Editing a nanobody against a Pseudomonadota acetyltransferase

The target is an acetyltransferase from Pseudomonadota: MLMIRLAVPADFSVLLSIERRAGERLRGHVAFPVFAAHGLTQDELADGVRQRRLWVVEYDDRIVIGYLLGGELDGGFHIRQMDVDPAYGRRGHGRALLRHACMVGRAEGYRQALLTTLRDVRWNAPFYRSEGFAELPIALQGEQMRAVLTHEQALGFPMHLRVAMAKPLGD

The starting nanobody, numbered sequentially rather than by an antibody scheme: QLQLVESGGGLVQAGGSLRLSCTASGSASTAGWFRQGPGKEREFVASINLGSGSTYYVDSVKGRFTISRDNAKNTLYLQMNSLKSEDTAVYYCAAFGYAGYPLKVHWGKGTRVTVSS

The two are predicted to dock like this:
């Protein structure tokens, strides 16, 4: 049985472990060194808890197996980072987290969800496209999205493989 | 309010060297240099993580440019050696917010570098 709930500080160590294990699936990809060098911090997780923007998914009501960190970007609902423990991958847990976060965003009045991801990783842009996200062209990117992309460039991401995406949240 | 002031630009012959400086009035998590050549889009040059010291360079400057910092002076440097005419640009210092997920890029005014043949 799956349960999605807000994270608490007691979850942080397992979330960092999930992030590291999920990142290993990118070993061999040109972006892997960026993910290996730049993970979530305790402060970012605490901020997500304080803002009620960090969700976890539990398997069998006991085991945290994934998370989604949200935020706000250009007045939209931002999907900052989502990972599922690879041992529980490809069972719909990431989809459940994403749909829950988007439901919260819609209920709070956001008109769209926004994210950045990799074009060429099956569980990145292709996954988000299957969930109703489309590429956000440069002309429609706001100042905060441009800052996110500029920072990703400075971290060493291969920007030709990085894509901004958006999904309408209703109205 | 983070403010950035660049200096050290000028005219130099191909093969020569320049050192750019950027003095900040506050804290950042990552800092770097971007440049904009005549008629071109602004492009990334080099960055440094101010916590870890990790650096990253665009391929076209690797081995010729070195980014460094002096935390006591709150100053970022770009040492540019073996300059080429294609390095001619306005160079901008950039800093990214301290709280881990930057939603704003802080830019300096820029300093002009001209490399003559």

All structures and effects on binding here are a computer model's predictions, not measurements.

What does S47Y do to the starting design, the first parent sequence? Predicted affinity falls sharply. The binder's Ser47 rests against target Ala154 and hydrogen-bonds to its backbone. With tyrosine there, the model cannot place the binder reliably, perhaps because the ring does not fit so close to the target's main chain. The edit is dropped.

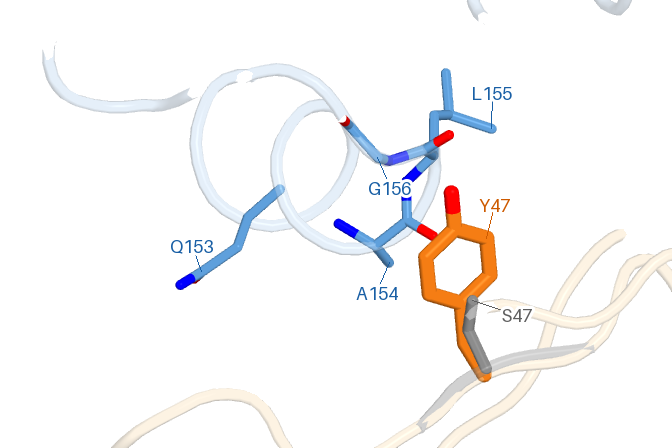
S47Y is overlaid on the earlier pose near target Gln153 to Gly156, with the old side chain gray, the new one orange and target residues blue. These views use one predicted model apiece and draw its polar contacts as dashes; a bond that most other predictions lack is treated as absent in the text.

How does S47T+N49T+F96T fare? It underperforms badly in silico and is set aside. In the parent sequence, Ser47 bonds to target Ala154, Asn49 grazes target His38, and Phe96 lies across target Thr150, His151 and Ala154. The variant has no dependable binding geometry, and this step alone cannot apportion the blame.

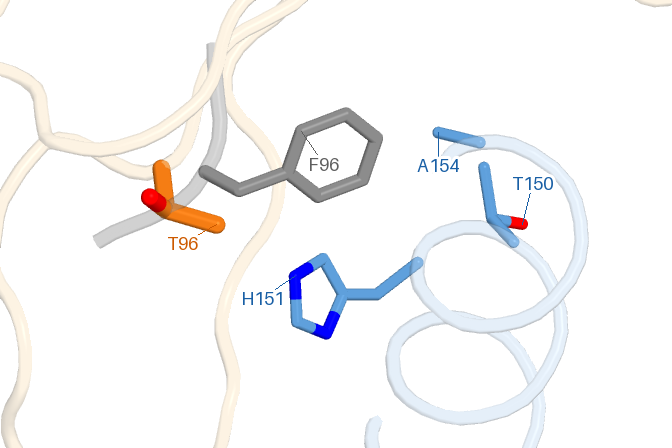
F96T is overlaid on the earlier pose beside target Thr150, His151 and Ala154.

What happens when F96Y adds a hydroxyl to that ring? The modelled interaction gets much weaker, so Phe96 stays. Tyrosine touches the same target residues, while the binder's Pro102 and Leu103 trade their target partners, His151 and Gln144. The contacts do not explain so large a loss, though burying an unpaired hydroxyl could be costly.

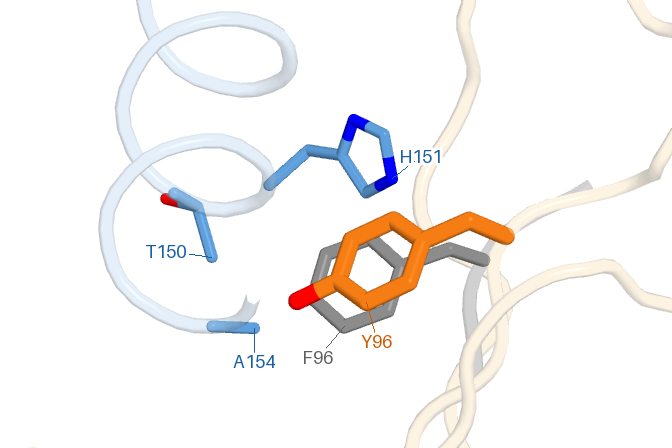
F96Y is shown with target Thr150, His151 and Ala154.

What about S47T by itself? The binder is far less likely to bind, by the model, and the edit is discarded. Threonine still touches target Ala154 but loses the hydrogen bond to its backbone. Its extra methyl group may keep the hydroxyl from lining up as serine's does.

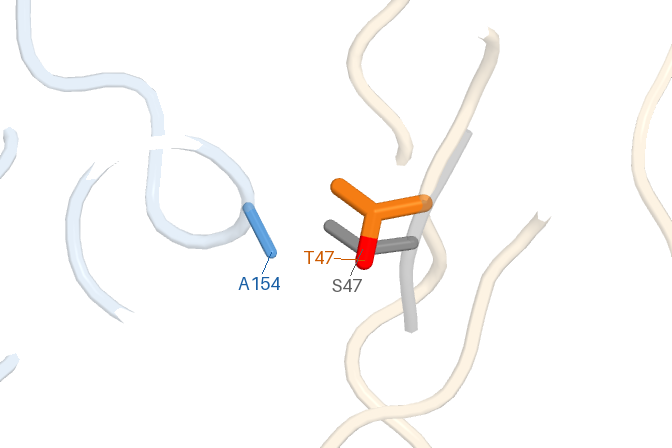
S47T is shown beside target Ala154.

Where does S47F+F96H+Y101F lead? The modelled interface deteriorates severely, leaving the parent sequence in place. The edits remove the binder hydroxyls that bond to target Ala154 and His78, and put a more polar ring at position 96. No trustworthy complex emerges, and any of these changes could contribute.

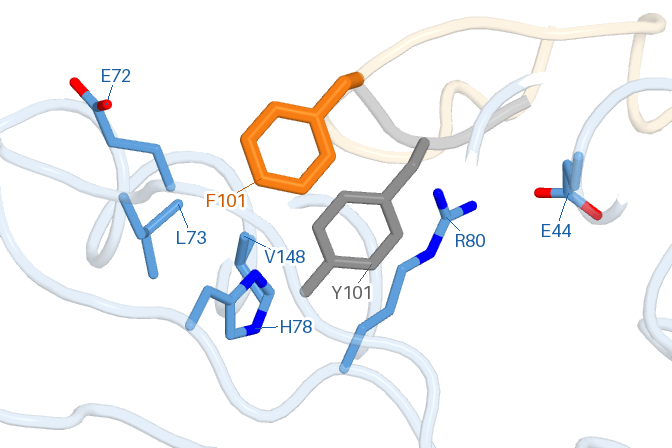
Y101F is shown among target residues including Glu72, His78 and Arg80.

What comes of Y56S+K104M+V105N? Predicted affinity drops steeply, and none of these edits is kept. Beforehand, the binder's Tyr56 leans on target Gly156, Lys104 skims target Ala147, and Val105 meets target Ala147 and Thr150. Afterward, the binder's placement is uncertain. Lost nonpolar contact is a plausible cause, but no edit is isolated.

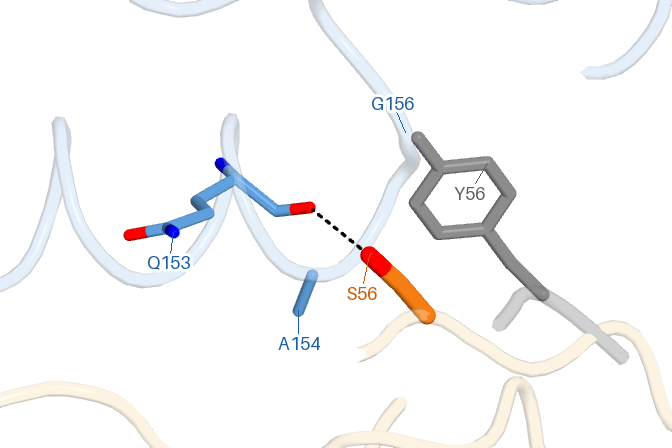
Y56S is shown near target Gln153, Ala154 and Gly156.

How does the binder respond to the smaller side chains of A99G+P102G+L103A? Predicted affinity is about the same, so the parent sequence stands. Position 99 still has no steady partner, and the contacts of Pro102 with target His151 and Leu103 with target Gln144 give way to glancing ones. New contacts may compensate: binder Tyr56 reaches target Leu155, Tyr98 replaces Tyr101 against target Arg80, and the Tyr101 backbone bonds to target Gln144.

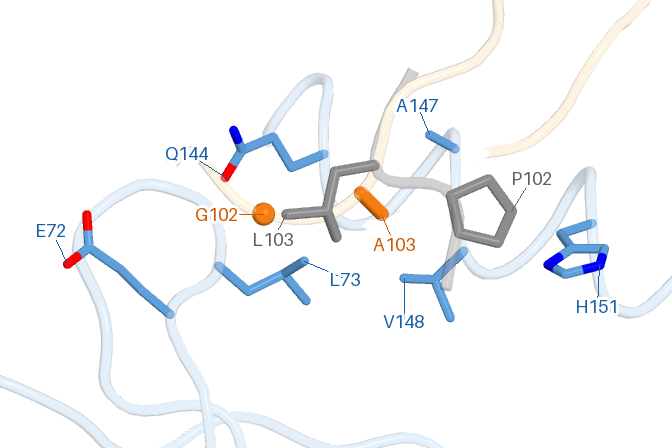
L103A and P102G are shown with target residues including Glu72, Gln144 and His151.

What is the effect of S54V? The modelled interface improves, and this variant becomes the parent sequence. The binder's Ser54 has no lasting target contact, whereas valine settles against target His38, and nearby binder Tyr56 gains target Leu155. A small nonpolar side chain seems to extend the contact surface over the histidine ring.

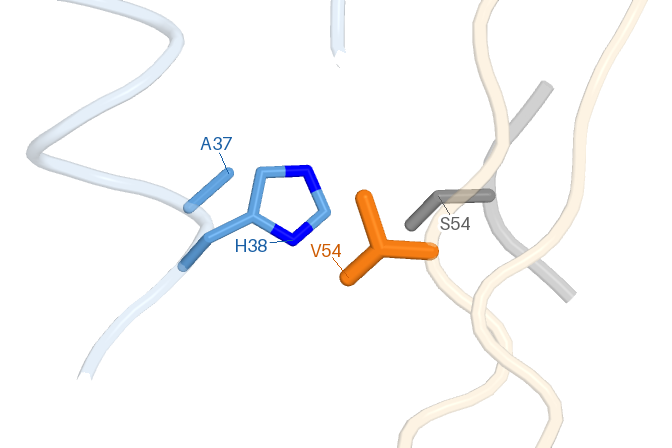
S54V is shown beside target Ala37 and His38.

Does Y98W make a difference? It performs about equally in silico and is not adopted. Neither ring holds a steady contact with the target. Elsewhere, binder Asn49 gains a hydrogen bond to target His38 and Val54 reaches target Ala37, so extra contacts need not mean a better prediction.

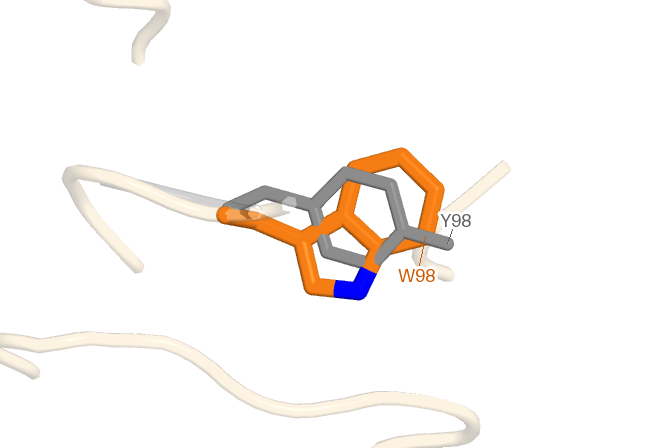
Y98W is shown with no target residue close enough to draw.

How does a flexible side chain behave in S47M? The modelled interaction gets weaker, and serine stays. Methionine touches target Thr150, His151 and Ala154, but the backbone hydrogen bond is gone and the binder sits differently. The broader contact apparently does not make up for those changes.

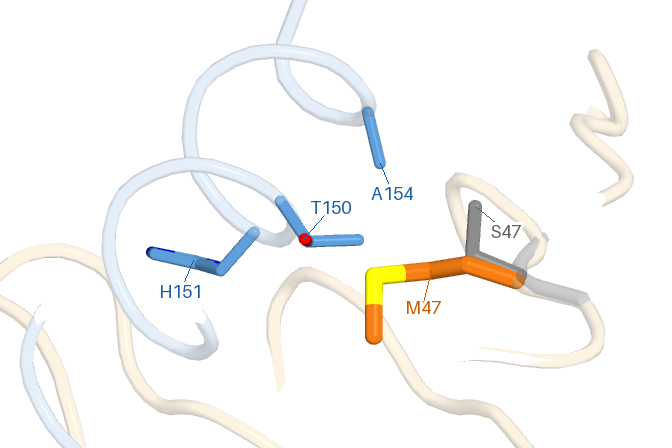
S47M is shown by target Thr150, His151 and Ala154, with the old binder overlaid on the new pose.

What if V105D introduces a negative charge? Predicted affinity falls a long way, and the edit is rejected. Valine's contacts with target Ala147 and Thr150 vanish, as does the hydrogen bond from binder Thr30 to target His151, although Asn49 gains one to target His38. Aspartate probably prefers water to the methyl groups on this stretch of helix.

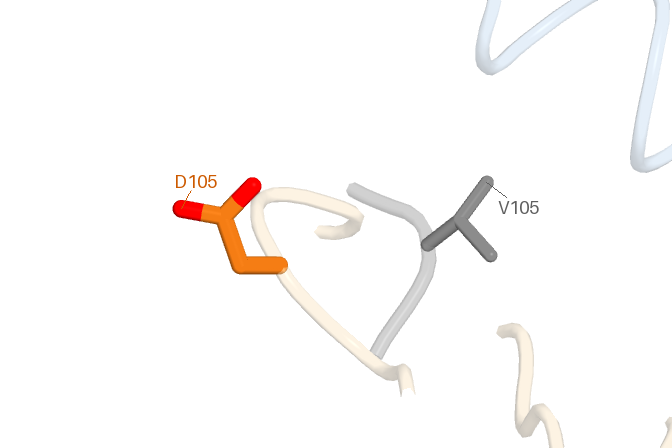
V105D is shown with the old binder overlaid on the new pose and no target residue near enough to draw.

How does F96Y fare with Val54 present? It again underperforms heavily in silico and is dropped. This time the model finds no convincing complex in place of the one with Phe96 on target Thr150, His151 and Ala154. Both attempts suggest that this patch accommodates the hydroxyl poorly.

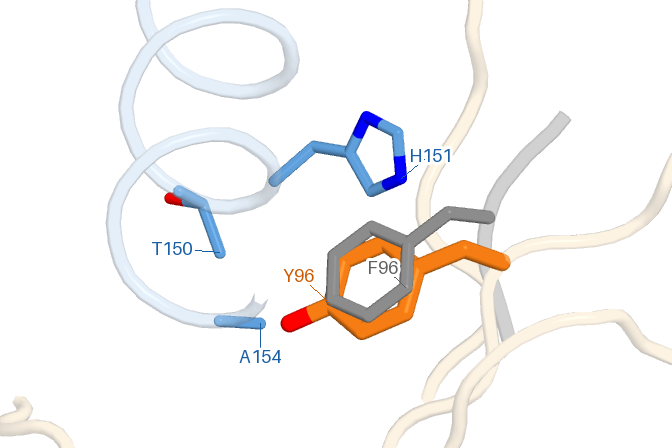
F96Y is shown against target Thr150, His151 and Ala154.

And S47I? By the model, this variant is much less likely to bind, so the parent sequence is unchanged. Isoleucine's side chain cannot supply serine's hydrogen bond to target Ala154, and the binder has no reliable placement. Added bulk and a missing bond would fit the other results at this position too.

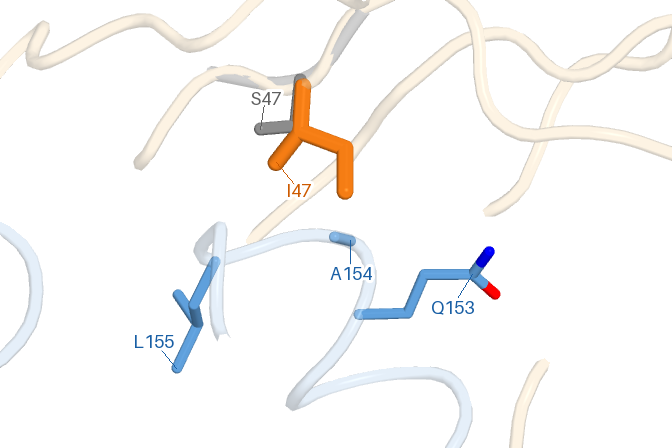
S47I is overlaid on the earlier pose near target Gln153, Ala154 and Leu155.

What follows from L103Q? The modelled interface deteriorates, and leucine is retained. Binder Leu103 sits against target Gln144, while glutamine only brushes target Ala147 and His151. Hydrogen bonds from binder Thr30 to target His151 and from Tyr101 to target His78 also disappear. Since alanine is tolerated here in an earlier combined step, the trouble may be a polar group unsettling the loop.

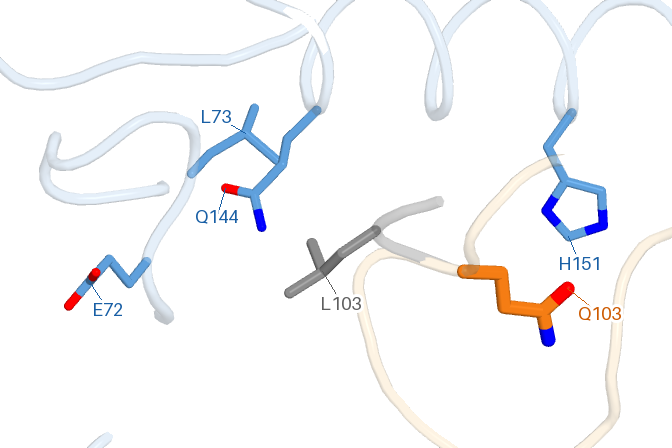
L103Q is shown with target Glu72, Leu73, Gln144 and His151.

What do the edits Y98W+P102R+V105L do together? Predicted affinity rises, and all three enter the parent sequence. Binder Trp98 now hydrogen-bonds to target Glu44 and lies against Arg80. Arg102 trades proline's contact with target His151 for a salt bridge to target Glu72, while Leu105 keeps valine's partners. Binder Tyr101 shifts from target His78 and Arg80 to Gln51, and Asn49 bonds to target His38. The charge pair is an appealing explanation, but it is not isolated, and Y98W, neutral alone, may help in this company.

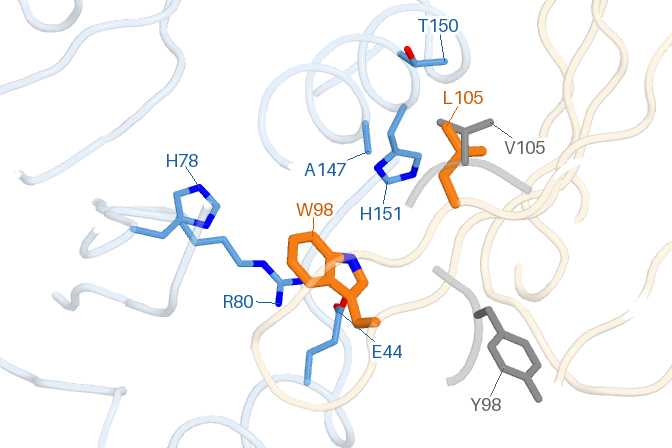
V105L and Y98W are shown with target residues including Glu44, Arg80, Ala147 and Thr150.

What happens when Y101G removes a side chain altogether? The modelled interaction gets stronger, and the edit is kept. Binder Tyr101 touches target Gln51, Arg53, Gly71 and Glu72. Glycine instead uses its backbone to hydrogen-bond with target Asp47 and the backbone of Glu72. Binder Gly100 also bonds to target Asp47, Trp98 gains target His78, and Arg102 nestles against target Glu72. Losing the ring probably lets the loop bend closer to the target.

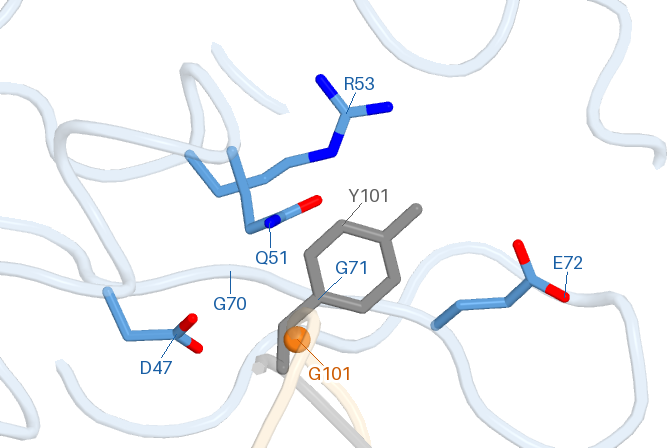
Y101G is shown with target residues including Asp47, Gln51 and Glu72.

The best design overall carries S54V+Y98W+Y101G+P102R+V105L, has a confidently modelled interface and far outperforms the start in silico: QLQLVESGGGLVQAGGSLRLSCTASGSASTAGWFRQGPGKEREFVASINLGSGVTYYVDSVKGRFTISRDNAKNTLYLQMNSLKSEDTAVYYCAAFGWAGGRLKLHWGKGTRVTVSS

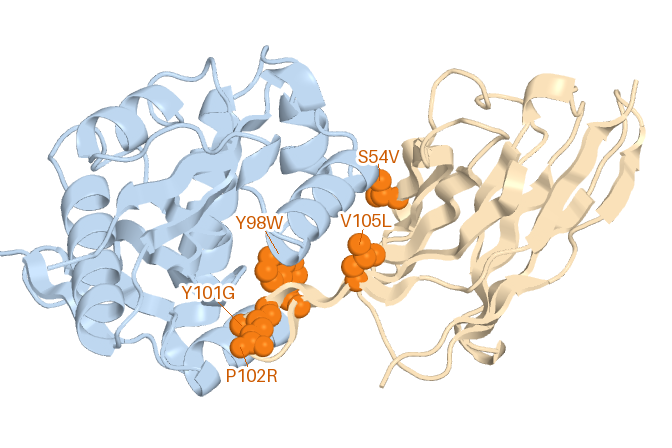
The final complex is shown with the target pale blue, the binder pale orange and side chains that differ from the start as orange spheres.

So what does this target want from a binder? The predictions favor a largely nonpolar face against the target helix from Ala147 to Leu155, supplied by binder Phe34, Phe44, Tyr56, Phe96, Leu103 and valine or leucine at 105, with hydrogen bonds from Thr30 and the small Ser47. Near target His38, they favor valine at binder position 54. In the long binding loop, they favor Trp98 by target His78 and Arg80 together with Arg102 by target Glu72, and in that setting a glycine at 101 whose backbone can reach the target. They argue against anything larger than serine at binder position 47, tyrosine at 96, glutamine at 103 and aspartate at 105.